Designing a minibinder for a regulator of nucleoside diphosphate kinase

A histidine in a surface loop marks this site on the regulator of nucleoside diphosphate kinase from Rhodoplanes serenus. Around it lie prolines, aliphatic side chains and scattered charges. Nothing here is measured in a laboratory: all structures and binding effects are a model's predictions.

Target sequence: MRKSVIPAVRLPRADHGRLLQLARLASRDDHPVAAFLLAEVDRARVVDDAAEQGDVVVLDRWVTYRIDDGPIASHILVHPEAYVDARRQLSVLSPVGAALVGIPVGEPMPFATIEGVPRVVTALSVDPEPKVTSLTQWRRPAPRTAEHDPYDPGPSAA

Starting binder, 63 residues: MKKKKLILAAEQEVDPETGIGFSLPPEVLKLLKKNKKNFKLIIKIKRKKGKLIVKFYYYEFKN

A model of the two together, with the target as the first chain:
Amino acid sequence: MRKSVIPAVRLPRADHGRLLQLARLASRDDHPVAAFLLAEVDRARVVDDAAEQGDVVVLDRWVTYRIDDGPIASHILVHPEAYVDARRQLSVLSPVGAALVGIPVGEPMPFATIEGVPRVVTALSVDPEPKVTSLTQWRRPAPRTAEHDPYDPGPSAA
Amino acid sequence: MKKKKLILAAEQEVDPETGIGFSLPPEVLKLLKKNKKNFKLIIKIKRKKGKLIVKFYYYEFKN
């Protein structure tokens, strides 16, 4: 049997509570990803330091990932209430985002597209530094046509 | 049609191969968080021009 094909889910306490509330809310109206996210949250183990170790995908951090043999992508994994910029952000209520959240870096995670096509996503890295996921008074969005902005510690910043 | 009018609240274009671009739009999330017992969300998905078009409708109904 293929039990070893699905990695364990580990969630920081704060993420677990937020995601459980979100998944329950989305399930009320049959959001296509809601049942999948709820199942992931339900089987998760709550861990104290996952976000600080950088070895598990968590909310509000950059994740670099690949779907099957496709191109590498990087996004900030976010709760839908903060989802305003699809170029930088990946919603946890997208199929890929729900599959990634709580998964250890390096572990392949199967998921299905909205149309039911099986895919596998693997997180390649997670930036351990928390990122601002909305426009706050502390930072302005950096112009992408300008060279690297030292005030915006994107995925290449350390 | 004062009570069960289906209202389009949001629309998303989604990559069908990856699902990237799909979310619960913030404006729809706000409607859900109002926690109204007489509110229902309907999500319709259609493939068009090689993309998935996702439409979020809602209506209000009596208890």

Each candidate carries substitutions in the binder and is compared with the reference, the best design so far. The starting binder is the first reference.

1. What follows from changing loop residue Glu17 to Asn and helix residue Leu32 to His? Predicted binding is sharply reduced. Glu17 forms a salt bridge and a backbone hydrogen bond with target Arg119, while Leu32 rests on target Leu25. Losing the charge or the hydrophobic contact could matter, but the candidate has no reliable pose to show which.

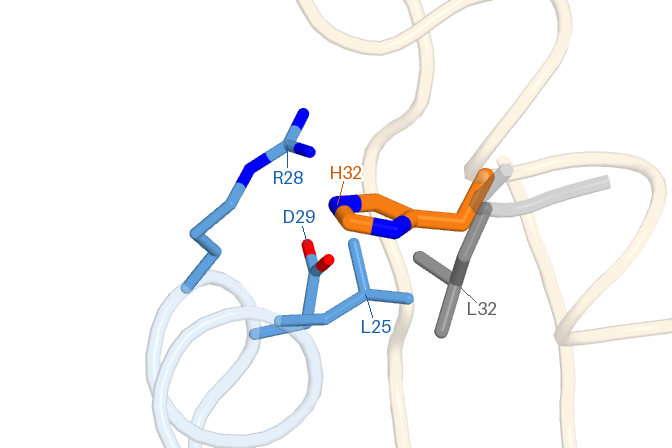
Leu32 to His, overlaid on the earlier pose near target Leu25, Arg28 and Asp29, with the old side chain gray, the new orange and the target blue. Each close-up shows one of several predicted models, with close polar atoms joined by dashes; some don't hold up in repeat predictions, and the text doesn't count them.

2. How does the loop take Ser23 to Glu with Leu24 to Phe? The pair strongly underperforms in silico. Ser23 hydrogen-bonds to target Ser91 beside Tyr83, and Leu24 meets target His31 and Leu93. Both replacements are larger, so crowding is plausible, though the model cannot place the binder with confidence.

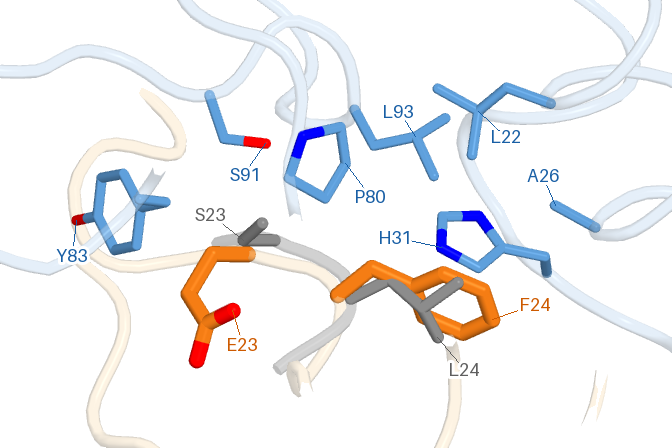
Ser23 to Glu and Leu24 to Phe near target His31, Tyr83, Ser91 and Leu93.

3. What about Pro16 to Val and Phe22 to Lys, in the same loop? They are predicted to destabilize the complex greatly, leaving its arrangement uncertain. Pro16 only grazes the target, whereas Phe22 nestles among target His31, Pro32, Val33, Ser94, Pro95 and Ile114. A charge probably suits this largely nonpolar patch poorly, although removing proline may also loosen the loop.

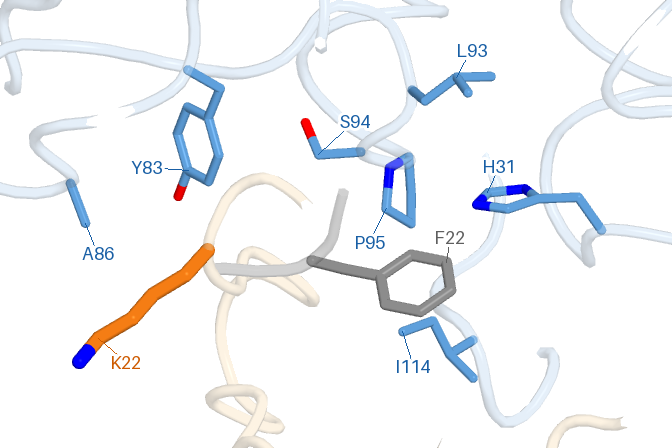
Phe22 to Lys, overlaid on the earlier pose near target His31, Pro95 and Ile114.

4. Where do Thr18 to Leu, in the loop, and Leu41 to Arg, in the second strand, leave the design? It comes out far behind in the prediction. Thr18 touches target Ile67, and Leu41 lies against target Asp29, hydrogen-bonding through its backbone. Arginine might seem a natural partner for aspartate, but no dependable pose emerges, and the two effects cannot be separated.

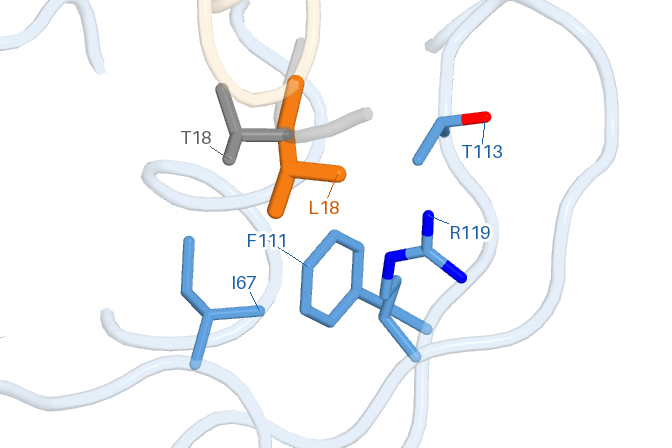
Thr18 to Leu near target Ile67, Phe111, Thr113 and Arg119.

5. How does Phe22 to Glu fare with strand substitution Lys40 to Val? The combination is computed to be highly unfavorable, with no convincing pose. It puts a charge where phenylalanine fills the nonpolar patch and removes Lys40's salt bridge to target Asp29. Either could be responsible.

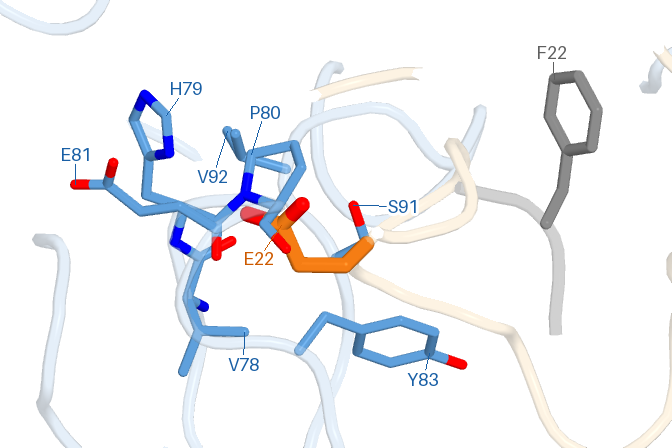
Phe22 to Glu, overlaid on the earlier pose, with target Pro80, Glu81, Tyr83 and Ser91.

6. What does Ile43 to Ala do in the second strand? Predicted binding is heavily reduced. Isoleucine lies against target His31, while alanine keeps no consistent contact. As the only substitution, it suggests that hydrophobic bulk beside the histidine matters.

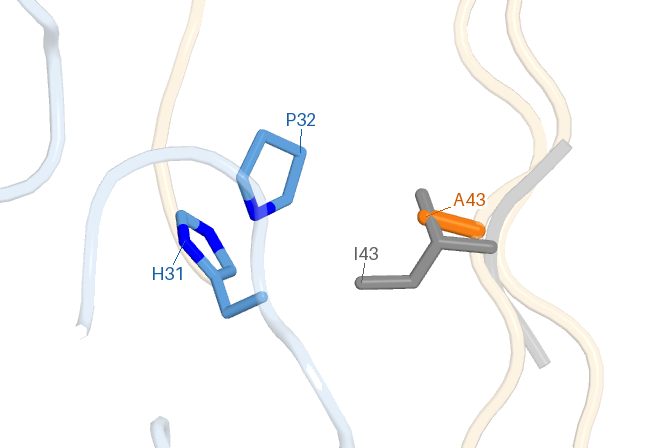
Ile43 to Ala near target His31 and Pro32.

7. And Phe22 to Leu? This candidate outperforms the reference in silico and replaces it. Leucine retains target His31, Pro32, Ser94 and Ile114 as neighbors, but gives up Val33 and Pro95. Reduced contact does not explain the gain; perhaps a smaller, flexible hydrophobic group settles more easily.

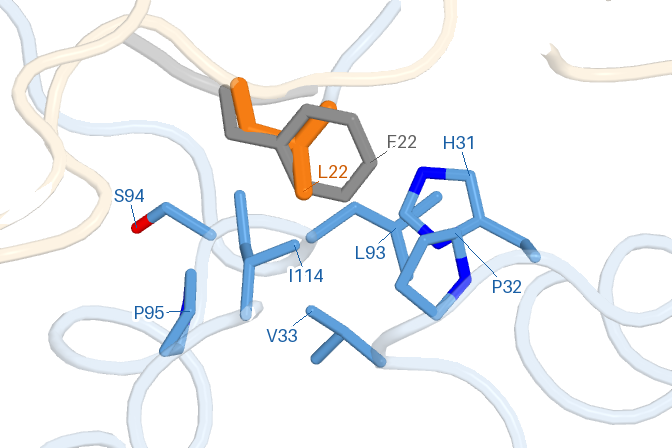
Phe22 to Leu near target His31, Pro32, Ser94 and Ile114, with the old binder overlaid on the new pose.

8. What comes of Leu22 to Ala with helix substitution Lys30 to Arg? Predicted binding is about unchanged, and Leu22 stays. Alanine retains only target Ser94, and neither residue at binder position 30 holds a contact. New interactions may compensate: binder Asn35 hydrogen-bonds to target Arg28, while binder Ile45 and Phe56 reach target Pro32 and His31, respectively.

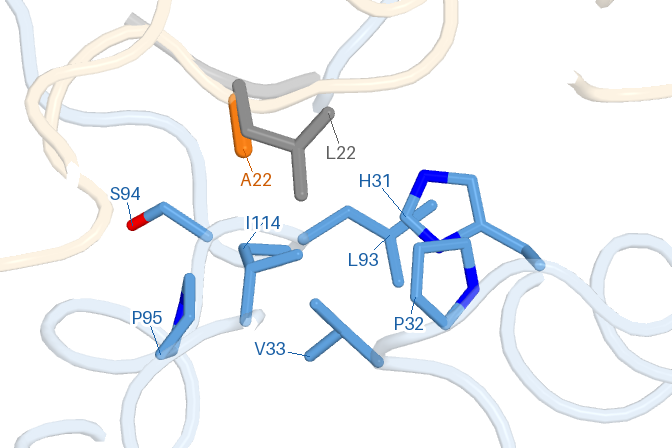
Leu22 to Ala near target His31, Pro32, Ser94 and Ile114.

9. What is the effect of Glu11 to Arg in the first strand? It is computed to be roughly neutral and is not kept. Neither side chain steadily engages the target, which probably explains why reversing the charge matters little.

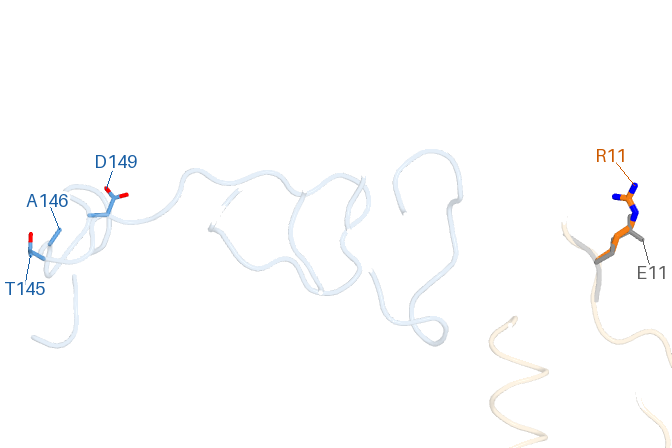
Glu11 to Arg with target Thr145, Ala146 and Asp149.

10. How does Val14 to Leu, in the same strand, compare? It falls far behind in the prediction. Valine merely brushes target Ile114, so contacts offer little explanation for the unreliable pose that results. Valine's strand-favoring, β-branched shape may support the adjoining binder loop.

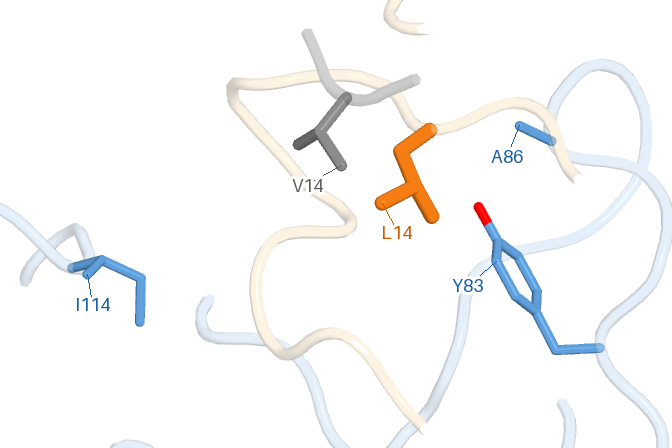
Val14 to Leu with target Tyr83, Ala86 and Ile114.

11. What happens with loop substitution Gly19 to His plus Ile43 to Tyr? Predicted binding is reduced. Glycine scarcely meets the target, whereas histidine reaches target Pro95 and Thr113 through Glu115, hydrogen-bonding to Ile114's backbone. Tyrosine spreads from target His31 across Asp29 to Pro32. Binder Leu22 gains a backbone bond to target Ser94 but loses Pro32, and binder Leu52 leaves target Ile114 and Glu115. The added bulk seems to displace useful packing.

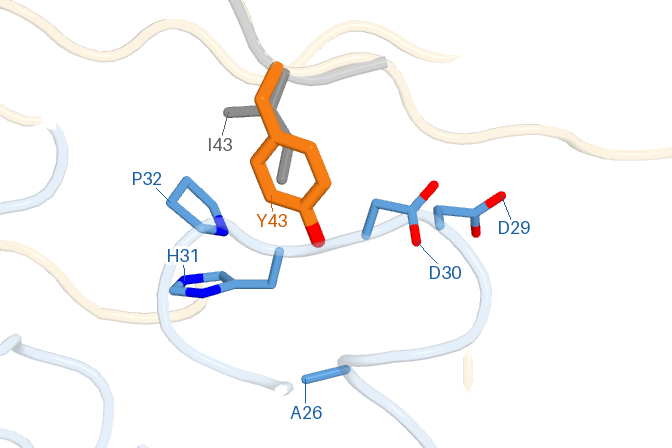
Ile43 to Tyr near target Asp29, Asp30, His31 and Pro32.

12. How does the helix respond to Pro26 to Leu and Leu32 to Tyr? The pair is predicted to stabilize the complex and becomes the reference. Both old residues make only glancing contact by now. Leu26 leans on target Glu81, while Tyr32 lies against target Leu25 and Arg28 and hydrogen-bonds to Asp29, although binder Leu24 loses target His31. Tyrosine's ring and hydroxyl plausibly suit this mixed surface, but either substitution could supply the gain.

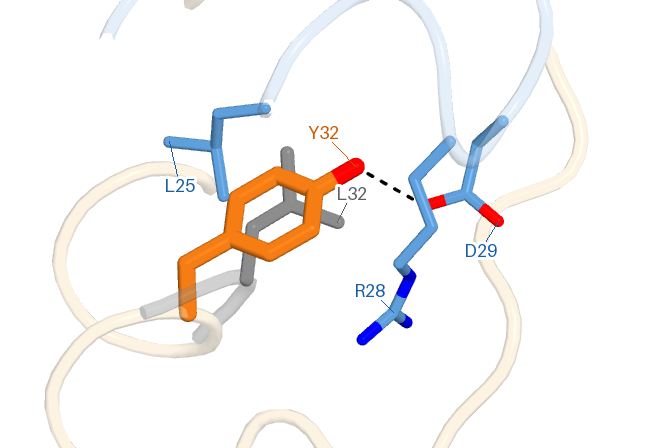
Leu32 to Tyr near target Leu25, Arg28 and Asp29.

13. What results from Gly19 to Thr with Ile43 to Asn? The candidate underperforms severely in silico, without a trustworthy pose. Polar asparagine replaces the hydrophobic partner of target His31, echoing the loss with alanine. Threonine may also constrain the loop where glycine skims target Ser94 and Pro95.

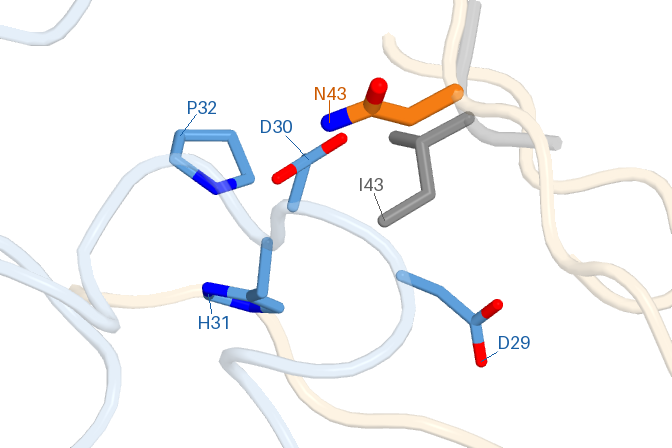
Ile43 to Asn, overlaid on the earlier pose near target Asp29, His31 and Pro32.

14. What about loop substitution Leu6 to Tyr with Leu41 to Val? The prediction is about level, so the reference stands. Binder position 6 makes no lasting contact either way. Valine preserves the packing and backbone bond to target Asp29, and binder Leu24 and Phe56 pick up target His31 without evident benefit.

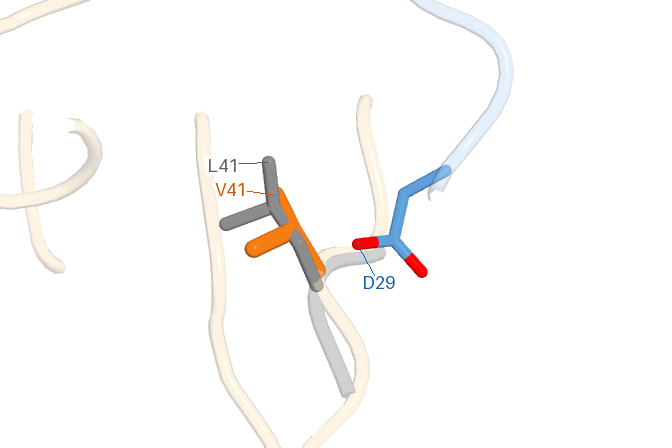
Leu41 to Val beside target Asp29, in the double substitution.

15. And Leu41 to Val alone? Predicted binding is essentially unchanged, and leucine remains. Both interactions with target Asp29 persist, and binder Phe56 again meets target His31. A shorter hydrophobic side chain apparently suffices.

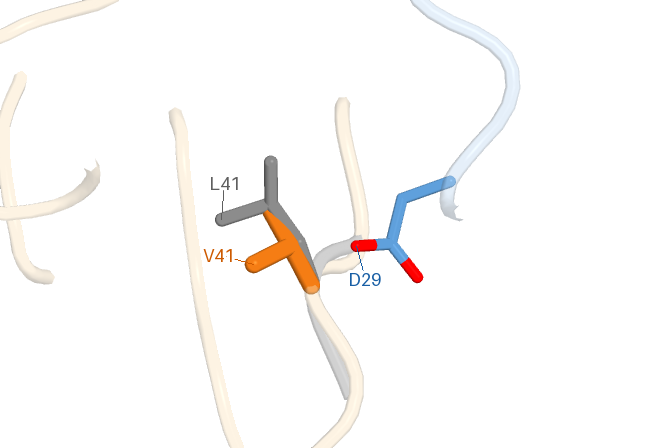
Leu41 to Val alone, beside target Asp29.

16. What does Phe39 to Ile do in the second strand? It comes out roughly even in the prediction and is not adopted. Both residues hydrogen-bond to target Arg28 through their backbone, so the ring appears dispensable.

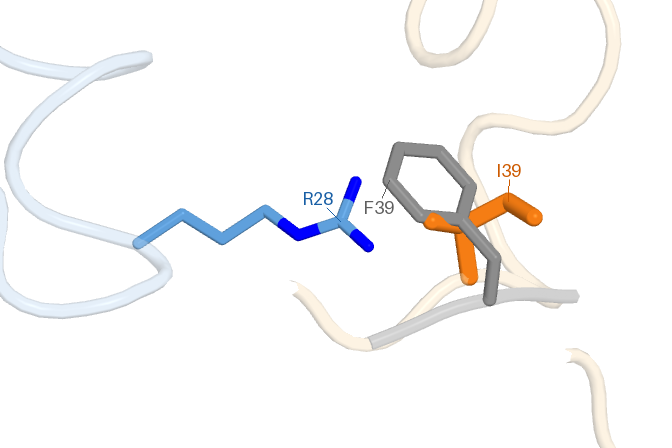
Phe39 to Ile beside target Arg28.

17. How does Ile42 to Lys fare in that strand? It is computed to make little difference, and the reference holds. Neither residue maintains a target contact, consistent with a side chain pointing away from the interface.

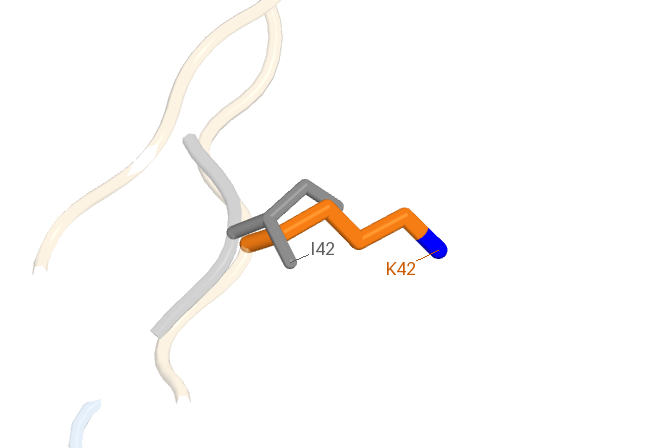
Ile42 to Lys, with no target residue close enough to draw.

18. What follows from Ser23 to Glu with Leu52 to His in the third strand? Predicted binding is greatly reduced. Glutamate trades serine's hydrogen bonds to target His31 and Ser91 for one to Tyr83. Histidine keeps leucine's contacts with target Ile114 and Glu115 and adds a bond to the latter. But the binder shifts: its Glu17 loses the backbone bond to target Arg119, and its Leu22 and Leu24 lose packing against target His31 and Pro80, respectively. New hydrogen bonds, including ones from binder Leu22 and Lys40, apparently cannot compensate.

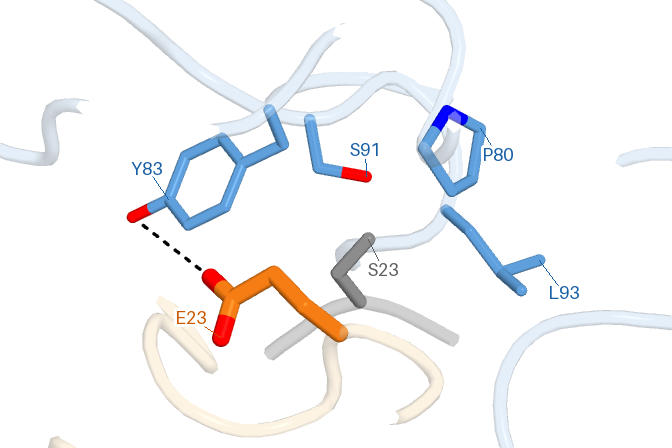
Ser23 to Glu near target Pro80, Tyr83, Ser91 and Leu93.

19. What does Thr18 to Val do? It is predicted to destabilize the complex severely, leaving no credible pose. Threonine's packing on target Ile67 does not explain this, since valine is similar in shape. The missing hydroxyl may help organize the binder loop, which would also fit the leucine candidate.

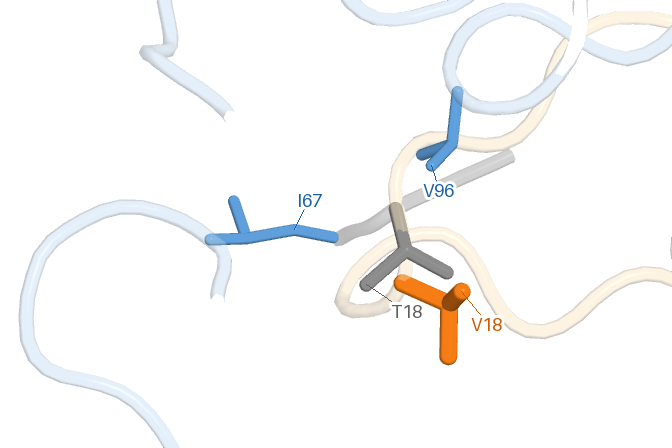
Thr18 to Val, overlaid on the earlier pose near target Ile67 and Val96.

The best design is candidate 12, carrying Phe22 to Leu, Pro26 to Leu and Leu32 to Tyr. It comes out far ahead of the start in the prediction, with a confidently modelled interface.

Final sequence: MKKKKLILAAEQEVDPETGIGLSLPLEVLKLYKKNKKNFKLIIKIKRKKGKLIVKFYYYEFKN

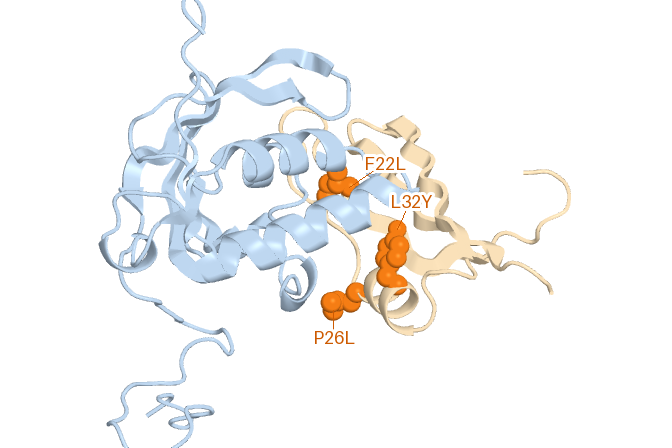
The final complex, with the target pale blue, the binder pale orange and substituted side chains as orange spheres.

The predictions favor hydrophobic packing around target His31: isoleucine at binder position 43, and leucine over phenylalanine at 22. In the binder loop, they favor keeping Thr18 against target Ile67 and small, polar Ser23 bonded to target His31 and Ser91, with Val14 in the preceding strand. On the binder helix, Leu26 and Tyr32 are favored together, facing target Glu81 and the Leu25, Arg28 and Asp29 patch.

Binder positions 39 and 41 hydrogen-bond through their backbones and accept the aliphatic alternatives tried. Modelled salt bridges join binder Glu17, Lys33, Lys40 and Arg47 to target Arg119, Glu81, Asp29 and Glu115, respectively, though none is tested alone.

The predictions argue against Ala43, Val18 and Leu14 in the binder. Less certainly, because the evidence comes from paired substitutions, they disfavor charge at binder position 22, glutamate at 23, and added bulk at 19 and 43.